# Reshaping a minibinder for an archaeal iron-molybdenum cofactor biosynthesis domain

A phenylalanine sat in a loop of the target, between a proline and a nearby run of glycines. It belonged to a dinitrogenase iron-molybdenum cofactor biosynthesis domain-containing protein from a Candidatus Woesearchaeota archaeon, here paired with an 85-residue helical minibinder. All structures, and every verdict on stronger, weaker or unchanged binding, came from computation rather than measurement.

Target: MKIAIAAQGTDKTSKVSERGGRAPYYLIFEDGELIEAFKNPFATGGGGAGFAVPKALAQKGVEKVIGKQFGGNMLRAMEETGIVMAETTEQTVEEALKD

Starting binder: LSAPFREAIRDFQLFLEIKELMRVDHERKIAEIDRQIAEGGSGLTREQLLAKKARAQADYRENQAEARQVHRRHMIKLHILAAQQ

Structure prediction before any mutation:
């Protein structure tokens, strides 16, 4: 199962991004192993479009996205792609991954 | 080319690929709604299908406006880096 975690940086010690749809990076895990640190090309120093990320992640075979908060555009796009969204209160990617 | 410039080019290329993916997806979605209006079988009324189409078109226009802003930011970054070569 491939999951993505919205992250502020490129490794699992990074903070989970406050904005799940506008994160600078999405860290993609397969069977608990980090397989890709996907840089969000729609983010430019904290900005970005939440509508685009779900399509890109779905194309990579991501089935679940973990983040802190998700906006309405991202929620609609996730619903269309079939990606499951999960909210976390954990501070770091590695903590969020435990579940 | 410098490493930052190569990275910026890769980022812009990926942005363009994802933007094209979204365009194709939108066209496919609209075509399906139009087919349902013409042929029926969706379980939705004509009025509901027209509303669904209008929503999809409005969302896409908003998404394109945001994508133009992102595109401009990529072009500015590339322009600056190109001038430094």
């Amino acid at each position: 199962m491939k999951i993505a975690i919205a992250a502020q940086g490129t490794d699992k010690t990074s903070k989970v991004s406050e904005r799940g749809g506008r994160a600078p990076y999405y860290l993609i895990f397969e069977d608990g192993e980090l397989i890709e640190a996907f840089k969000n090309p729609f983010a430019t120093g904290g900005g970005g479009a939440g509508f685009a990320v779900p399509k890109a992640l779905a194309q990579k075979g991501v089935e679940k996205v973990i983040g802190k908060q998700f906006g309405g555009n991202m929620l609609r796009a996730m619903e269309e792609t079939g990606i499951v969204m999960a909210e976390t209160t954990e501070q770091t990617v590695e903590e969020a991954l435990k579940d | 080319l410098s490493a930052p410039f190569r990275e910026a080019i890769r980022d812009f290329q990926l942005f363009l690929e994802i933007k094209e993916l979204m365009r194709v997806d939108h066209e496919r979605k609209i075509a399906e709604i139009d087919r349902q209006i013409a042929e029926g079988g969706s379980g939705l009324t004509r009025e509901q299908l027209l509303a669904k189409k209008a929503r999809a078109q409005a969302d896409y226009r908003e998404n394109q406006a945001e994508a133009r802003q992102v595109h401009r930011r990529h072009m500015i970054k590339l322009h600056i880096l190109a001038a430094q070569q």

That phenylalanine, F42, lay beside target P41 and near a helix bearing F51, A52 and K55. The binder's first and second helices both faced this surface. Each candidate was built from, and compared with, the best design so far, called the parent. Replacements always refer to the binder.

## E66L

E66, on the second helix, formed a salt bridge with target R22 and rested against A49. With leucine there, the candidate came out far behind in the prediction. No reliable pose emerged, so the new contacts were unknown. A bulky, purely hydrocarbon side chain may have suited the exposed backbone of the neighboring glycines poorly.

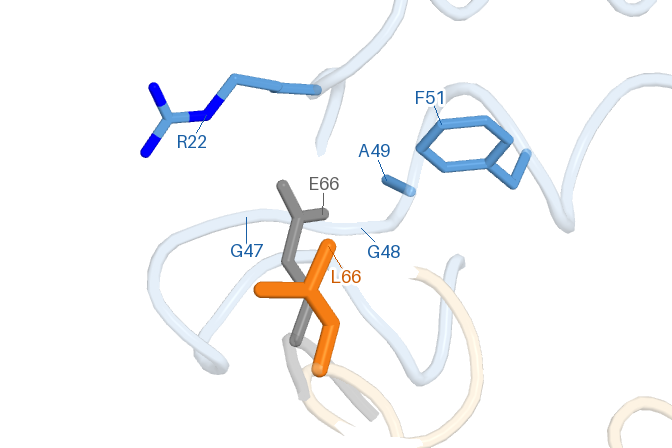
E66L near target R22, G48, A49 and F51, with the old side chain in gray, the new one in orange and target residues in blue. Here and below, any dashes link polar atoms that lie close in one sampled model; the text follows the consensus of the predictions, so the two can differ.

## L21F/K29R

On the first helix, L21 lay against target K55, while K29 touched and paired with target E80. The prediction put this double replacement far behind the parent, without a dependable binding pose. Arginine preserved the positive charge, making the larger ring at 21 the likelier problem, although this candidate could not separate the two.

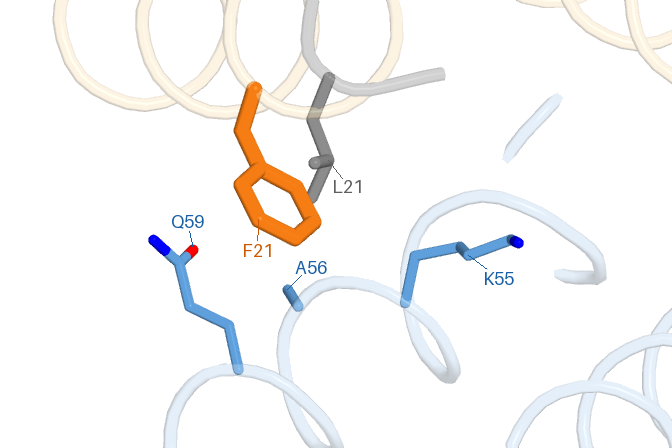
L21F beside target K55, A56 and Q59.

## I18N

I18 sat amid target P41, F42, A52 and A56, where the loop met the helix. Asparagine left the design far behind in the prediction, and its placement on the target became uncertain. Burying an amide among nonpolar groups probably cost it water contacts without supplying new hydrogen bonds.

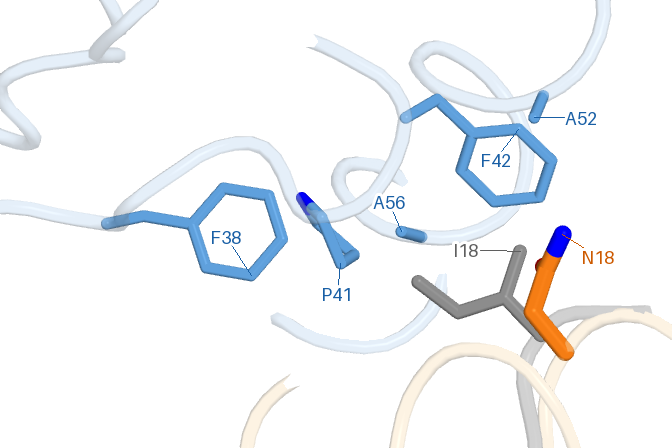
I18N, superimposed on the parent's pose, among target F38, P41, F42, A52 and A56.

## F15Y/D25G/V70T

Binder F15 and V70 both touched target F42, and D25 made a salt bridge with target K55 while lying near E80. Together, the three replacements came out far behind in the prediction. No trustworthy complex was modelled. Glycine removed a charge pair and tends to loosen helices, while threonine made a packing position more polar; either could have contributed.

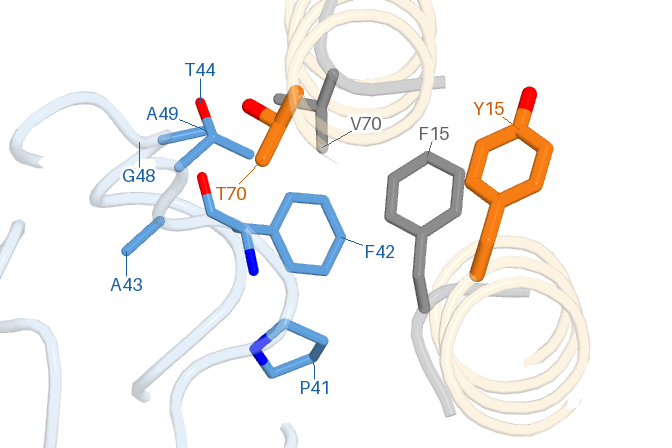
V70T and F15Y, superimposed on the parent's pose, near target P41, F42 and T44.

## M22V

Binder M22 reached from the first helix to target F51, A52 and K55. Valine came out ahead in the prediction, and this candidate became the parent. The smaller residue touched the same partners, so the contacts alone did not explain the gain. A compact nonpolar group may have fitted against the target helix with less loss of flexibility than methionine.

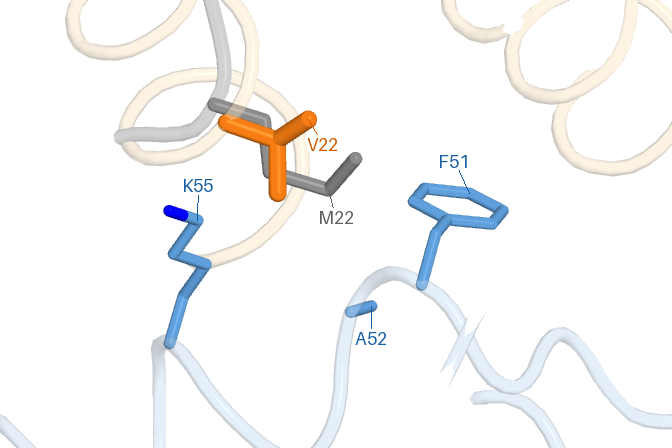
M22V facing target F51, A52 and K55.

## L14F

L14, on the first helix, leaned on target F38 and P41. Enlarging it to phenylalanine sent the candidate far behind in the prediction, with no convincing pose. Although an aromatic ring can pair well with both neighbors, there was probably too little room for one.

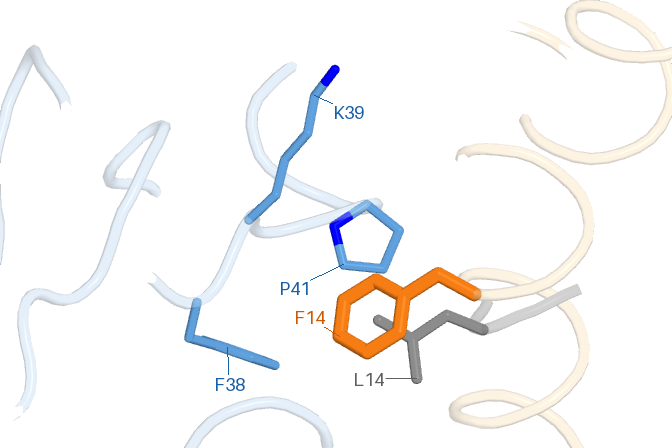
L14F next to target F38, K39 and P41.

## I18F

This replacement put an aromatic ring in place of the isoleucine that contacted target P41, F42, A52 and A56. In the prediction it fell far behind, and the binder could not be placed reliably. Taken with I18N, this suggested that the position needed both nonpolar character and a limited size.

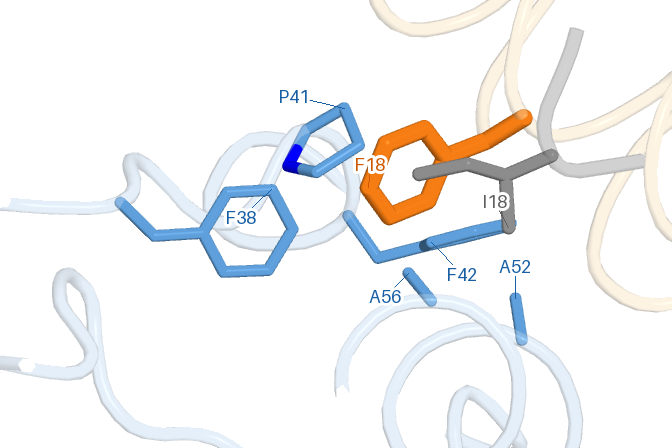
I18F among target F38, P41, F42, A52 and A56.

## N63Y/E66T/H74F

All three positions lay on the second helix. N63 touched target F51 and hydrogen-bonded to N73, E66 contacted target R22 and A49, and H74 hydrogen-bonded to target T44 and the backbone of P41. The combination came out ahead in the prediction and was carried forward.

Y63 now packed against target F42, F51 and A52, and F74 rested on P41. T66 nestled against G45, G46, G48 and A49, forming a hydrogen bond to the G48 backbone. Broader nonpolar packing and a close fit to the glycines plausibly outweighed the lost polar contacts, though no single replacement could take the credit. The salt bridge to target R22 was evidently dispensable in this setting.

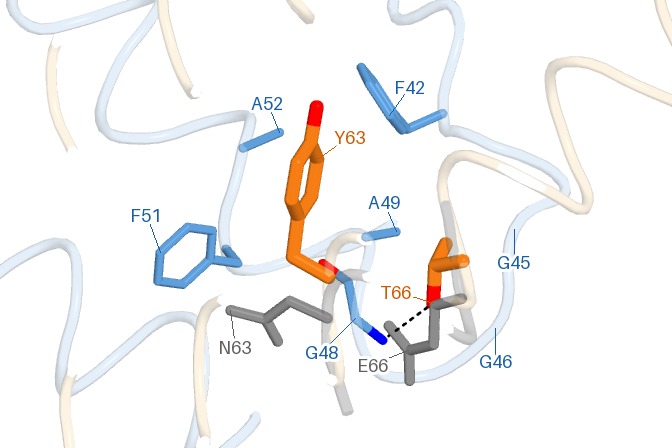
E66T and N63Y against target F42, G45, G46, G48, A49, F51 and A52.

## L14T/R73Q

L14 touched target F38 and P41, while R73, on the second helix, hydrogen-bonded to the backbone of target T44. This pair finished ahead in the prediction and supplied the next parent. T14 retained P41 but gave up F38, and Q73 still hydrogen-bonded to T44. A preference for less bulk at 14 would agree with L14F, but the glutamine could equally have been responsible.

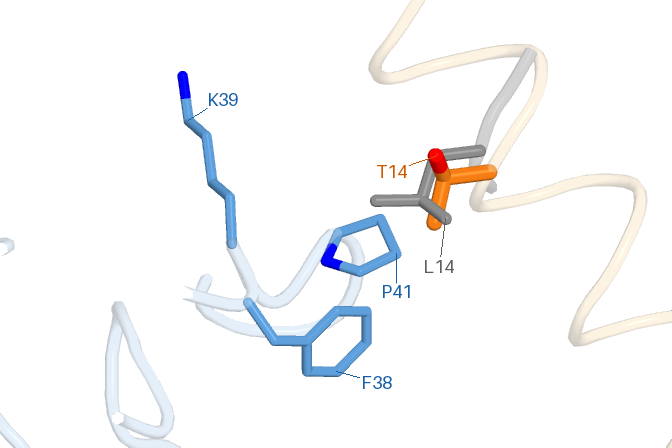
L14T beside target F38, K39 and P41.

## K29R

K29 formed a salt bridge with target E80 and lay close to the similarly charged target K55. On its own, arginine came out ahead in the prediction and was kept. Its partners were unchanged, leaving the reason uncertain, though the broad guanidinium group may have met the carboxylate more favorably. The result pointed further toward L21F as the trouble in the earlier pair, albeit in a different parent.

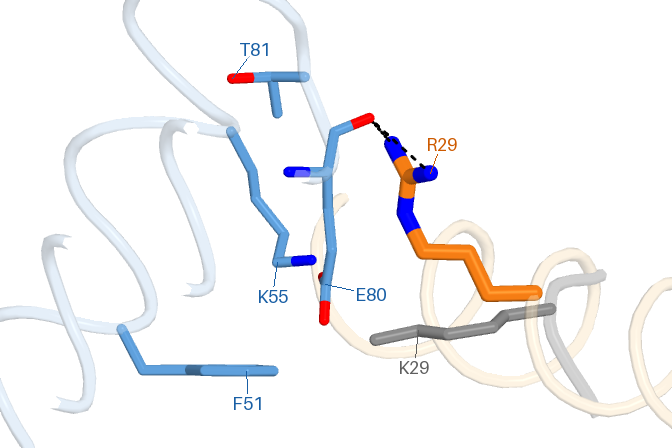
K29R near target F51, K55, E80 and T81.

## F15Y

In this parent, F15 packed against target P41 and F42. Adding a hydroxyl left the candidate about level in the prediction, so phenylalanine stayed. Tyrosine made the same contacts, suggesting that the ring did the work. The earlier loss with F15Y/D25G/V70T therefore more likely arose at 25 or 70.

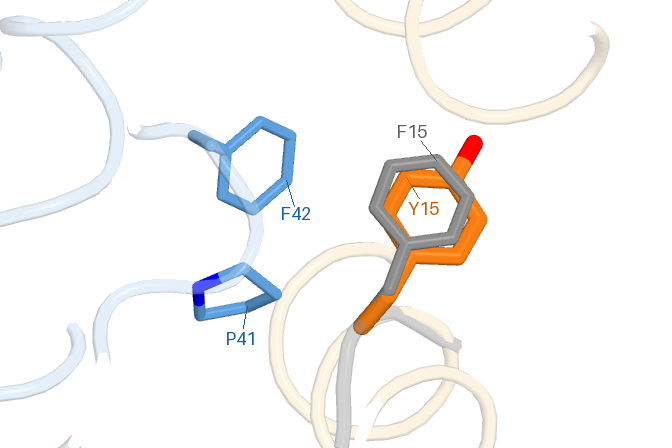
F15Y against target P41 and F42.

## V22E

Binder V22 contacted target F51, A52 and the positively charged K55. The glutamate candidate came out far behind in the prediction. E22 did form a salt bridge with K55 and still touched F51, but it lost A52, and binder R29 no longer packed against target E80. The new charge pair apparently could not repay the cost of placing a carboxylate on a largely nonpolar patch.

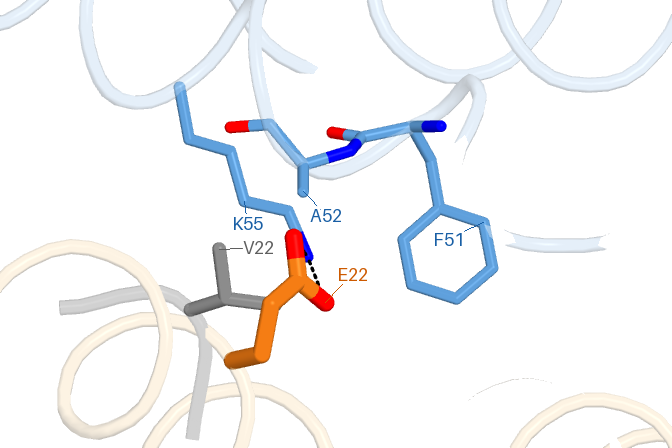
V22E facing target F51, A52 and K55.

## D59W/T66Q

D59, on the second helix, touched target F51 and paired with R76, close to E80. T66 lay along the target's glycines, bonded to the G48 backbone. Replacing both put the design far behind in the prediction. W59 packed against F51, R76 and E80 but could form no salt bridge, while Q66 kept only G46 and G48 and lost the hydrogen bond. Either loss of a well-placed polar interaction might explain the result.

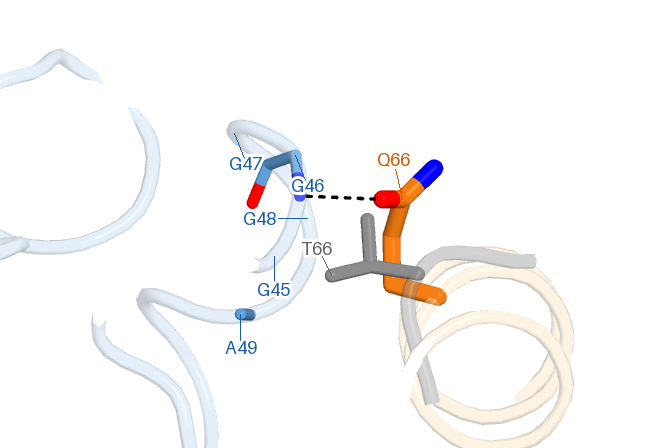
T66Q alongside target G45, G46, G47, G48 and A49.

## Y63W

Y63 spanned target F42, F51 and A52. Tryptophan came out neither clearly ahead nor behind in the prediction, and tyrosine was retained. The larger ring added target A49, but binder V70 lost its contact with F42, so gain and loss may have cancelled.

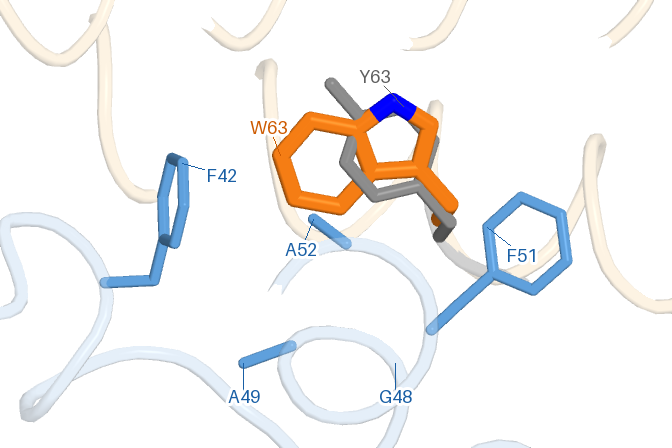
Y63W among target F42, G48, A49, F51 and A52.

## R55W/V70N

On the second helix, R55 lay against target R76 despite their like charges, and V70 touched target F42. The prediction placed this candidate far behind its parent. W55 found no stable partner on the target, while N70 left F42 and hydrogen-bonded to the backbone of G46 and G47. Binder residues 59, 63 and 66 also lost some packing. Trading a nonpolar contact for polar ones may have unsettled the helix, but the effect of V70N could not be separated from that of R55W.

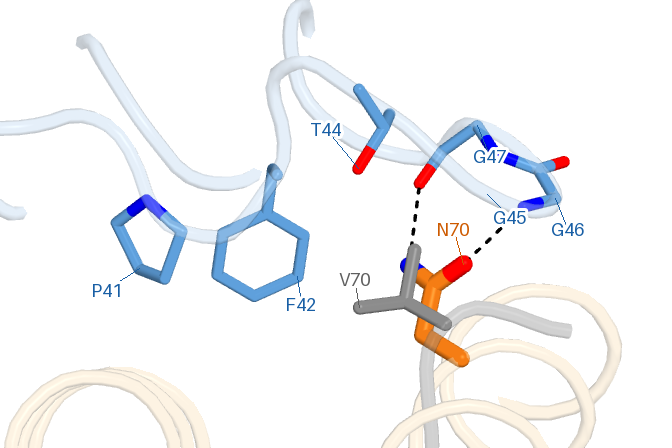
V70N near target F42, T44, G45, G46 and G47.

## D59E

D59 touched target F51 and formed a salt bridge with R76, with the negative E80 nearby. Lengthening it by one methylene left the candidate far behind in the prediction. E59 kept both F51 and R76 and was no longer close to E80, so the contacts did not account for the loss. The position may have required the shorter reach of aspartate.

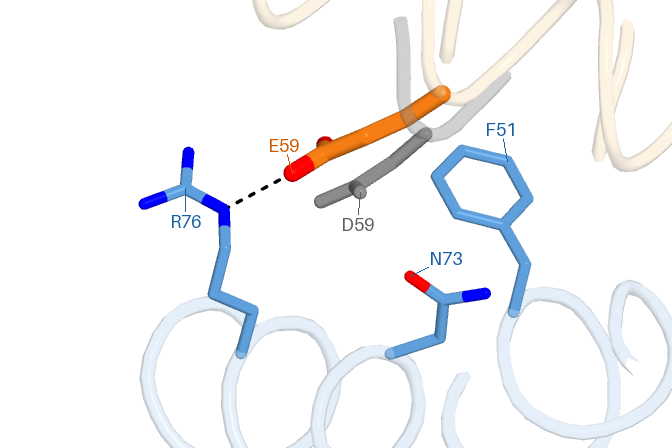
D59E beside target F51, N73 and R76.

## The resulting design

The best design was the parent established by K29R, carrying L14T/M22V/K29R/N63Y/E66T/R73Q/H74F. It came out far ahead of the starting binder in the prediction, with a confidently modelled interface.

Final binder: LSAPFREAIRDFQTFLEIKELVRVDHERRIAEIDRQIAEGGSGLTREQLLAKKARAQADYREYQATARQVHRQFMIKLHILAAQQ

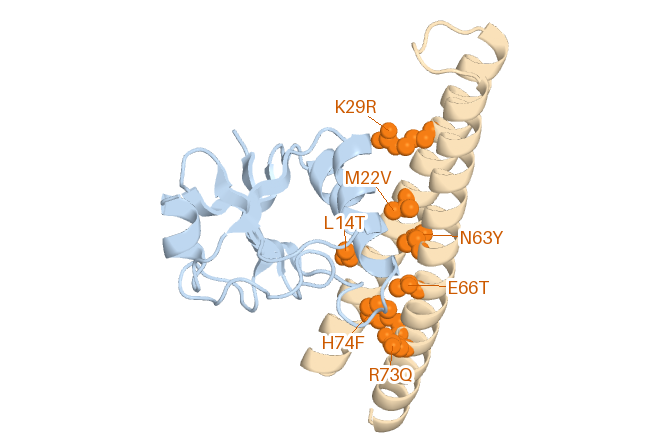
The final complex, with the target in pale blue, the binder in pale orange and side chains differing from the start as orange spheres.

## What the target wanted

The predictions favored a closely fitted nonpolar center over target P41, F42, F51 and A52. On the binder, this meant isoleucine at 18, compact valine at 22, and either of the aromatic rings tested at 15 (phenylalanine or tyrosine) and 63 (tyrosine or tryptophan). V70 and F74 added packing on the loop. Threonine at 14 and at 66 also belonged to the favored design, the latter bonding to the target's glycine backbone, although both arrived with other replacements.

Around this center, the modelled interface paired binder E7 and D11 with target K39, D25 with K55, R29 with E80, and D59 with R76. Arginine was favored over lysine at 29, and aspartate over glutamate at 59.

The predictions argued against phenylalanine at 14 or 18, asparagine at 18, glutamate at 22 and leucine at 66. Less directly, they also discouraged a ring at 21, glycine at 25 and polar residues at 70. Overall, they favored side chains that matched the size and polarity of their patch over those that merely added bulk or another salt bridge.